# A nanobody against a Denitrovibrio PAS domain protein

The starting design is a 116-residue nanobody that lies against the strands and loops of a PAS domain-containing protein from Denitrovibrio, using all three CDRs and part of its framework.

Target: MDDVCGAMVQMDLDGRIISWNQSAENILGFKEEEVLGINGVQNIFVNNVGDEDMLDVAKTGEVYYSFESYVRNSNGEMQPVALVTSPISDEEGTVTGVTILISNILLI

Starting nanobody: EVQLVESGGGLVQAGGSLRLFCAASGFTSDYLLTAWLRQAPGKRREWVALIQEDGKTKYADSVKDRFTISRDNAKNTVSLQMNSLKPEDTAIYFCARLDGIGRVLWGQGTQVTVSS

Modelled complex:
């Protein structure tokens, strides 16, 4: 799917990837079947110095915003991105995971 | 389509102040944040400040307490007040907007030069 939406990734609260859209493949280079079930925090969304943990923020029900984050792409490169991480809640209001909007901020 | 246009750059002596403006032309759609970044000669582009859609602001440590980002929704502008400027603040300053579908829109940049 070649739509203009940014990369959309869903993870559970343990950081395991549960969805990976076409834009995520285009921006980061991994196909969905390569990353489903893999721990995204350990392999893709590696911690950045000075940033709050996006899963810890989501567990409080808050949205995490970062314009200066880095993710590992399929070439092994650390790629600068903007992240907006929103909690996923069940029908009882309990946070069960996160949706991550990822935007490439490389210019040039 | 929204275009971002920066203005307010120029030459200023160390210790001085400048105010940059980022104006969005065209229709306004939902956006999540507007940010200022800068790129000094020979250096990577670095983040400076941002303002979220709810008005919360964040600053890089290098500019904290000297720079203030603010928004005027009636004029569809975001500004950056830069006080106590230093020669190391010399750079091309860019504004960028992250919209609700994950696109980053960039302005063309405005030069700020701080002479010692």
């Amino acid at each position: 799917m070649d739509d203009v939406c940014g990369a959309m990734v869903q993870m559970d609260l343990d950081g395991r990837i549960i969805s990976w859209n076409q834009s995520a493949e285009n921006i980061l280079g991994f196909k969905e079947e390569e990353v489903l079930g893999i721990n995204g925090v350990q392999n893709i969304f590696v911690n950045n110095v000075g940033d709050e943990d996006m899963l810890d923020v989501a567990k409080t029900g808050e949205v995490y915003y970062s314009f200066e984050s880095y993710v590992r792409n399929s070439n092994g490169e650390m790629q600068p991105v903007a992240l907006v991480t929103s909690p996923i809640s069940d029908e009882e209001g309990t946070v069960t995971g996160v949706t991550i909007l990822i935007s490439n901020i490389l210019l040039i | 389509e929204v275009q971002l246009v920066e203005s307010g750059g120029g030459l200023v002596q160390a210790g001085g102040s400048l105010r940059l403006f980022c104006a969005a032309s065209g229709f306004t759609s939902d956006y999540l944040l507007t940010a200022w970044l800068r790129q000094a000669p020979g250096k990577r582009r670095e983040w400076v400040a941002l303002i979220q859609e709810d008005g919360k602001t964040k600053y890089a440590d290098s500019v904290k307490d000297r720079f203030t980002i603010s928004r005027d929704n009636a004029k569809n502008t975001v500004s950056l007040q830069m006080n106590s400027l230093k020669p190391e603040d010399t750079a091309i300053y860019f504004c960028a907007r992250l919209d609700g579908i994950g696109r980053v829109l960039w302005g063309q940049g405005t030069q700020v030069t701080v002479s010692s």

Numbering is sequential along each chain, with no antibody scheme. Nothing here is measured: the structures are predictions, and every binding outcome is inferred from them.

The binder's Leu33, Ala35, Leu37, Trp47 and Leu50 gather around target Phe67, with Gln52 and Lys58 at target Tyr65. In CDR3, the backbones of Ile101 and Gly102 hydrogen-bond to target Gly6 and Ser103, respectively. Framework Trp106 rests on target Ile105 and Leu107.

All edits are to the binder. Each mutant is built from and compared with the baseline, the best design so far.

## The loops around target Tyr65 and Phe67

Q: What does K58F+R103Q, in CDR2 and CDR3, do to the starting design?

A: Predicted affinity is lower. Binder Lys58 hydrogen-bonds to the backbone of target Tyr65, which phenylalanine's side chain cannot do, and binder Arg103 grazes target Val4. The mutant has no reliable pose, so the lost bond is only a possible cause.

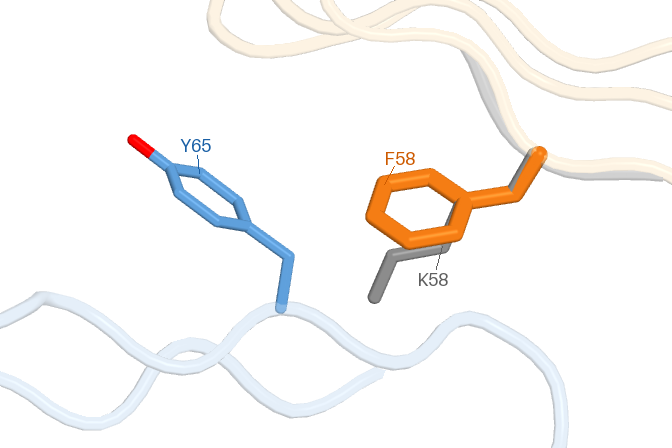
K58F beside target Tyr65, with the mutant laid onto the baseline's pose, the old side chain gray, the new one orange and target residues blue. Each close-up shows one of several predicted models, with close polar atoms joined by dashes; a bond that most other predictions lack is treated as absent in the text.

Q: How does E53K, a charge reversal in CDR2, fare?

A: It scores below the baseline. Binder Glu53 only brushes target Tyr65, yet with lysine the complex cannot be placed with confidence. So faint a contact does not explain the result.

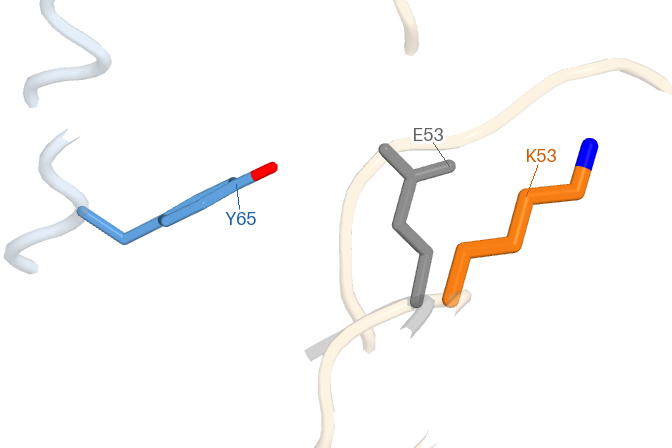
E53K near target Tyr65.

Q: What follows from L33S+L98V, in CDR1 and CDR3?

A: The pair is expected to hurt. Binder Leu33 lies against target Phe67, while Leu98 skims target Ala82, Val84 and Ser103. Both side chains shrink, and the pose becomes uncertain. Small, polar serine probably covers an aromatic ring poorly, though either edit could be responsible.

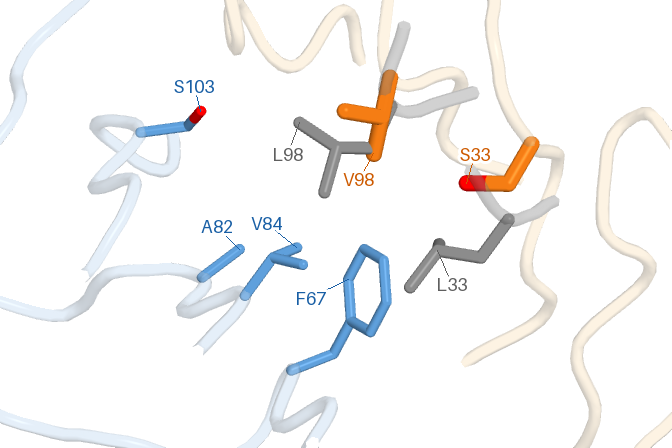
L33S and L98V with target Phe67, Ala82, Val84 and Ser103.

Q: What about L33F+Q52R, in CDR1 and CDR2?

A: Predicted affinity is far higher, and this becomes the baseline. Binder Phe33 keeps leucine's contact with target Phe67 and adds Ile105. Arg52 reaches both target Tyr65 and Phe67, where glutamine met only Tyr65.

The pose shifts. Binder Ala35, Leu37 and Trp47 leave target Phe67, while Trp47 finds target Leu106, Ala96 meets Ile105, and Leu98 settles on Ser103. A broad ring plausibly bridges the hydrophobic patch, and arginine can lie flat against aromatics, but the two edits share the credit.

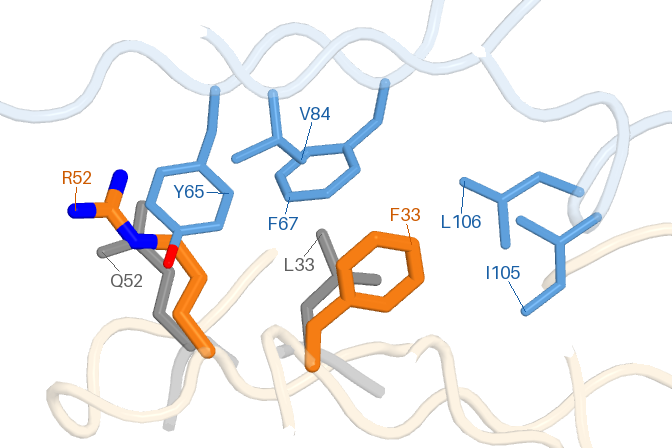
L33F and Q52R among target Tyr65, Phe67, Val84, Ile105 and Leu106.

Q: How does E53D+L98V, shortening side chains in CDR2 and CDR3, compare?

A: It scores below the new baseline. Binder Asp53 loses glutamate's faint touch on target Tyr65. Val98 gives up leucine's contact with target Ser103 and only skims target Leu101 and Ile105. Although binder Trp106 gains target Ile105, valine may be too short to fill the space over the strands.

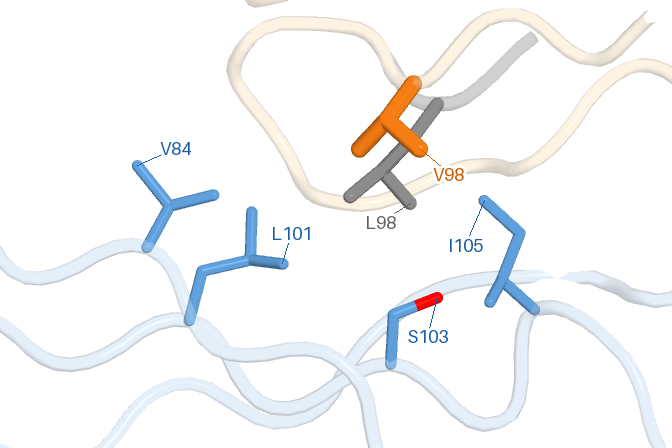
L98V with target Val84, Leu101, Ser103 and Ile105.

Q: What happens with F33G+G100T, in CDR1 and CDR3?

A: Predicted affinity is much lower, and no dependable pose emerges. Glycine removes the ring that spans target Phe67 and Ile105, probably leaving a hollow. Binder Gly100 is only marginally in contact with target Leu101, but threonine could also restrict the loop.

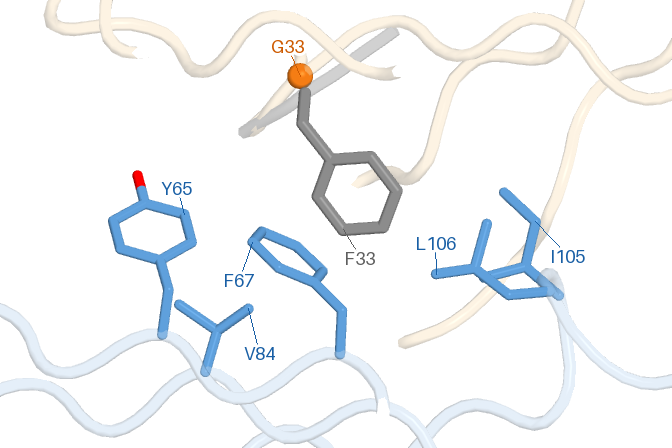
F33G, laid onto the baseline's pose, with target Tyr65, Phe67, Val84, Ile105 and Leu106.

## CDR3 and its neighbors

Q: What is the effect of R97A+I101L, both in CDR3?

A: The pair is expected to help and is carried forward. Binder Ala97 grazes target Ile105 as arginine did, and binder Leu101 retains the backbone-to-backbone hydrogen bond with target Gly6.

The differences lie elsewhere. The backbone of binder Leu32 now bonds to target Tyr65, Phe33 adds Val84, and Trp106 gains Ile105, while Leu98 loses target Ser103. The edits may let the loops seat better, but their separate effects are unknown.

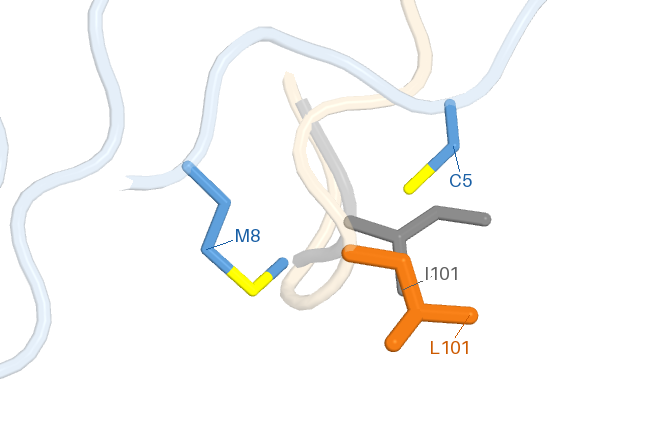
I101L beside target Cys5 and Met8.

Q: Where does V104T, further along CDR3, leave the design?

A: Predicted affinity is higher, so the edit joins the baseline. Binder Thr104 rests on target Ile105 as valine did, and binder Leu98 regains target Ser103. Threonine keeps the branched shape while adding a hydroxyl, which may suit a partly exposed site. No new hydrogen bond to the target appears.

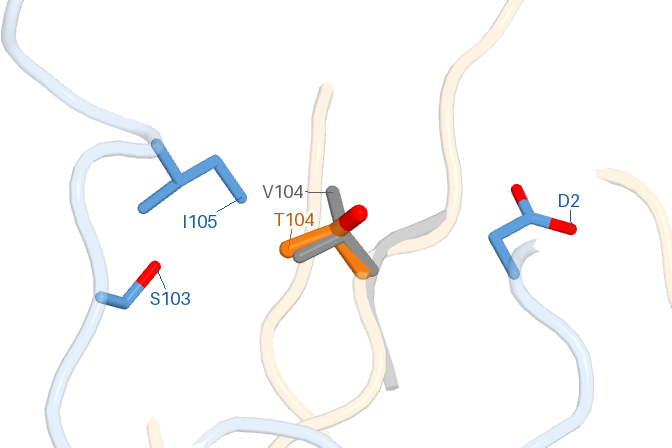
V104T with target Asp2, Ser103 and Ile105.

Q: What does G100E, adding a charge to CDR3, do?

A: It scores level with the baseline and is not kept. Glutamate, like glycine, makes only glancing contact with target Leu101. The side chain probably faces solvent, with little to gain or lose.

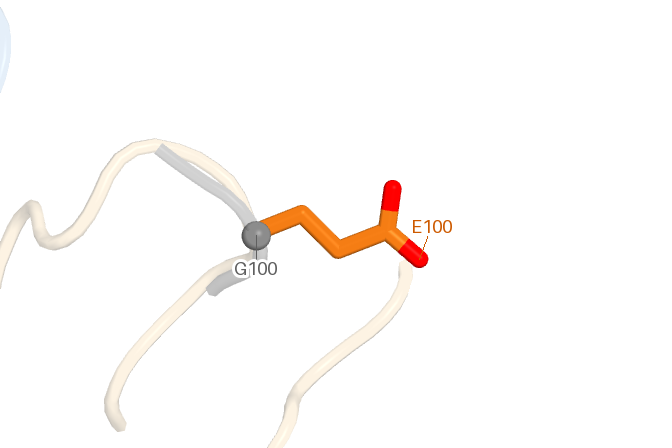
G100E, with no target residue close enough to be drawn.

Q: How does F33L+A97R, restoring two starting residues, fare?

A: It scores far below the baseline. Binder Phe33 by now touches target Phe67, Val84, Ile105 and Leu106, whereas leucine holds only Phe67. Arg97 remains at the fringe of target Ile105, and binder Trp106 picks up Ile108. Lost hydrophobic coverage is the likeliest cause, though arginine may contribute.

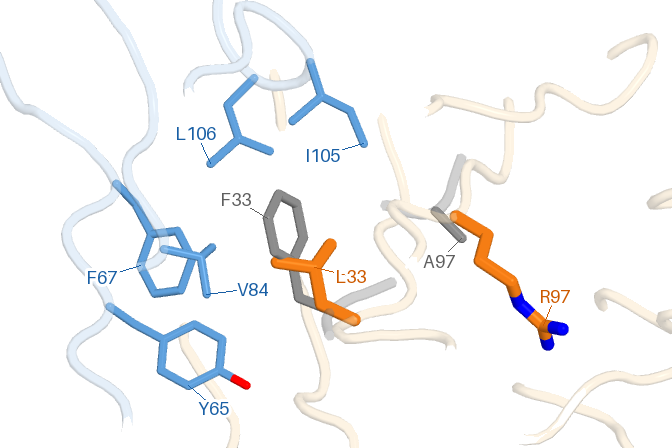
F33L and A97R with target Tyr65, Phe67, Val84, Ile105 and Leu106.

Q: And F33L+R103V, with a different CDR3 partner?

A: Predicted affinity is again far lower. Binder Leu33 retains only target Phe67. Binder Arg103 stretches along target Asp3, Val4 and Cys5, an acidic segment suited to a long, positive side chain, whereas valine reaches just Cys5. Binder Leu50 gains target Leu106. Two large drops sharing F33L point to the ring's importance, without isolating it.

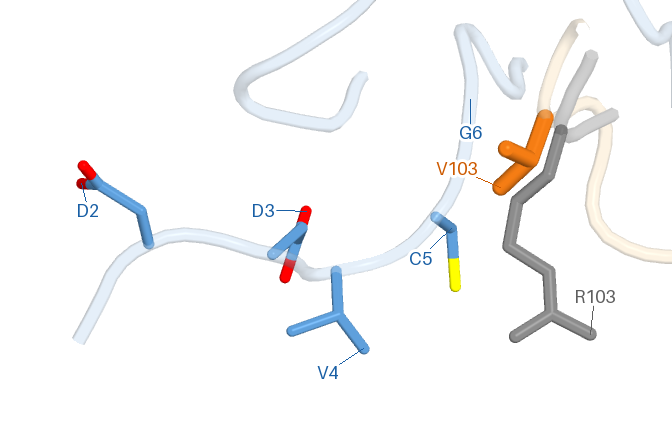
R103V along target Asp2, Asp3, Val4, Cys5 and Gly6.

## The target's strands and adjoining loops

Q: What comes of L32Q+L50M, in CDR1 and CDR2?

A: These edits are expected to hurt. Binder Gln32 keeps target Val84 and adds target Leu101, but loses the backbone bond to Tyr65. Met50 stays on target Phe67, as leucine did.

Binder Leu37, Trp47 and Leu98 gain target Ile105, Glu68 and Val84, respectively, while Phe33 loses Leu106, Arg52 loses Phe67, and Leu98 loses Ser103. A polar amide may sit poorly on these nonpolar strand residues, though methionine could also drive the rearrangement.

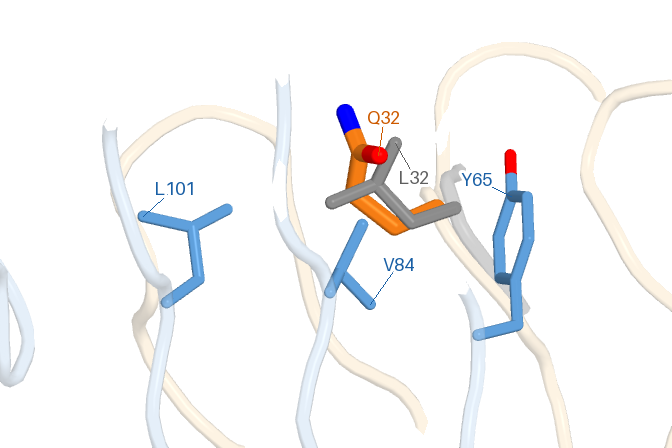
L32Q with target Tyr65, Val84 and Leu101.

Q: How does A97R+L101T, within CDR3, compare?

A: It scores below the baseline. Arg97, like alanine, hardly meets target Ile105. Binder Leu101 lies on target Cys5 and bonds to the Gly6 backbone, but threonine loses both interactions and merely brushes target Gly6, Met8 and Leu101. Leucine's nonpolar bulk may hold the backbones in register, although A97R could share the blame.

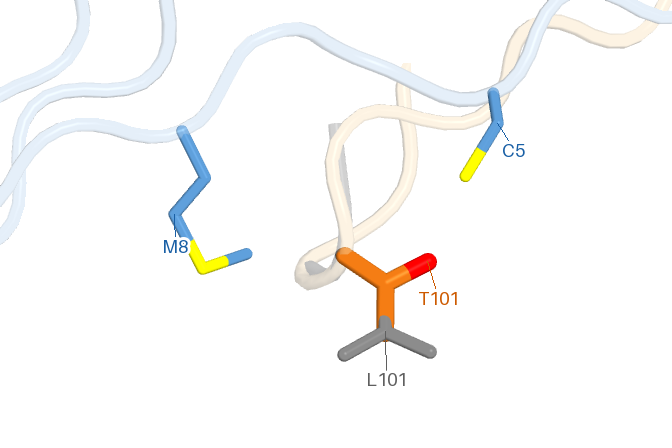
L101T beside target Cys5 and Met8.

Q: What does L32M+E53K, in CDR1 and CDR2, do?

A: Predicted affinity is higher, and both edits are carried forward. Binder Met32 preserves leucine's backbone bond to target Tyr65 and its contact with Val84. Lys53 grazes target Tyr65, as glutamate did, and binder Leu98 gains target Leu101.

Flexible, nonpolar methionine may fit the strands better. E53K alone lowered predicted affinity in the starting design, so either its effect depends on context or L32M outweighs it.

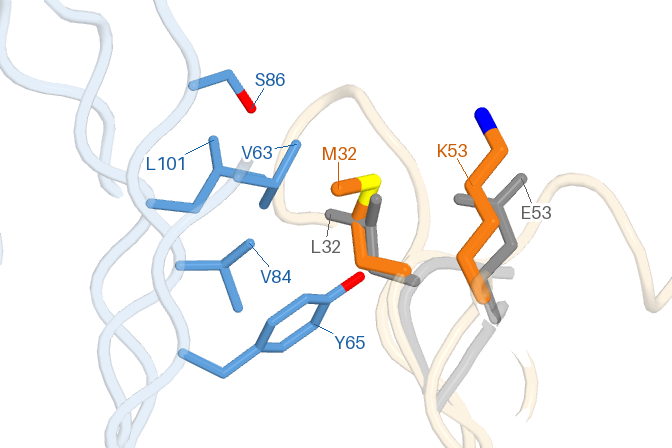
L32M and E53K with target Val63, Tyr65, Val84, Ser86 and Leu101.

Q: What follows from D54W+D99T, replacing aspartates in CDR2 and CDR3?

A: The pair is expected to hurt considerably. Before and after, binder position 54 only skims target Tyr65 and position 99 only skims target Leu101. Binder Arg103 loses target Cys5. These contacts hardly explain so large a drop, and the aspartates may instead support the loops' shapes.

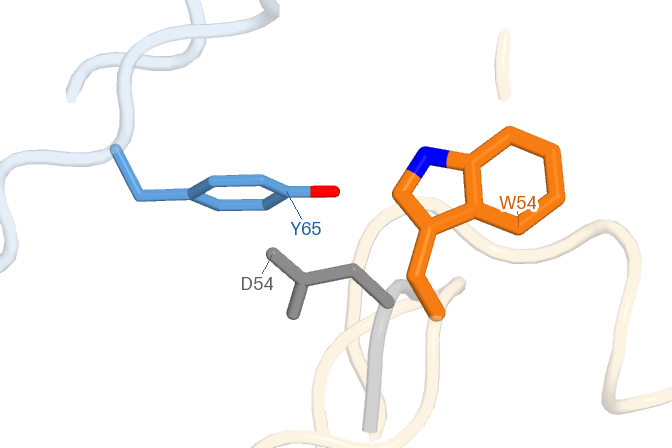
D54W near target Tyr65.

Q: What about L50F+G102I, enlarging residues in CDR2 and CDR3?

A: It scores far below the baseline, with no trustworthy pose. Binder Leu50 already sits against target Phe67, and Gly102 lies lightly against target Gly6, Ala7 and Leu101. Either larger residue could crowd the interface, and isoleucine could also distort the loop.

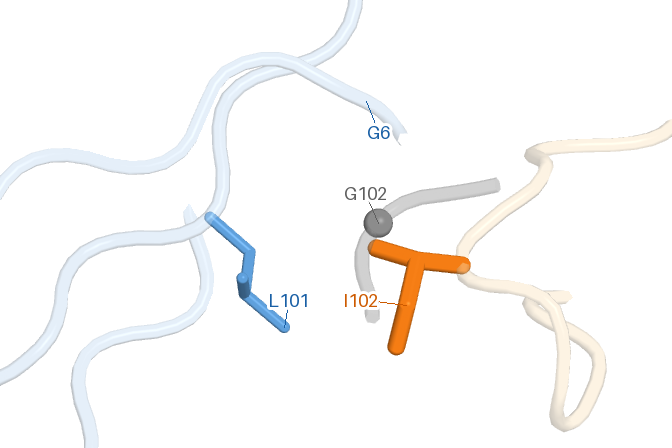
G102I beside target Gly6 and Leu101.

## What the target wants

The best design carries L32M+L33F+Q52R+E53K+R97A+I101L+V104T. It scores far above the start, and its interface is predicted with confidence.

Final nanobody: EVQLVESGGGLVQAGGSLRLFCAASGFTSDYMFTAWLRQAPGKRREWVALIRKDGKTKYADSVKDRFTISRDNAKNTVSLQMNSLKPEDTAIYFCAALDGLGRTLWGQGTQVTVSS

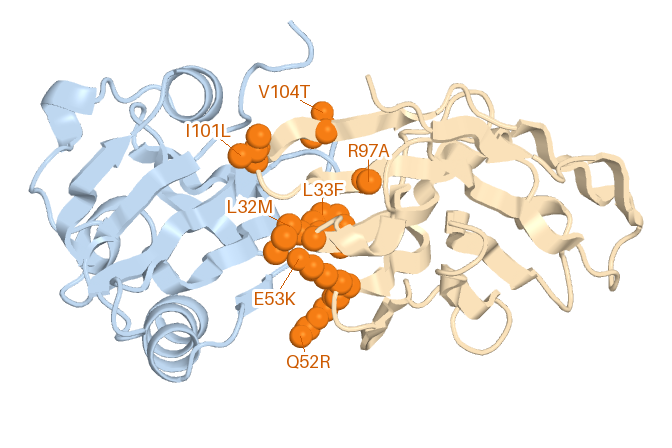
The whole final complex, with the target pale blue, the binder pale orange and side chains that differ from the start as orange spheres.

The predictions favor an aromatic ring at binder position 33, spanning target Phe67, Val84, Ile105 and Leu106. Around it, they favor nonpolar Met32 on target Val84, Leu50 on Phe67 and long Arg52 across Tyr65 and Phe67. Binder Lys58 supplies a salt bridge to target Glu68, while framework Leu37, Trp47 and Trp106 cover target Ile105 and Leu106.

In CDR3, they favor small Ala97, leucine at 98 over target Leu101 and Ser103, and threonine at 104 against Ile105. Binder Leu101 holds the backbone pairing with target Gly6, and Arg103 lies along Val4 and Cys5 while bonding to the Asp2 backbone. Binder position 100 tolerates glutamate.

On the binder, the predictions argue against shrinking 33, 98 or 103, placing polar residues at 32 or 101, adding bulk at 50 and 102, or replacing Lys58 or the aspartates at 54 and 99. Most of this advice rests on paired edits, so it is firmer for the combinations than for any single residue.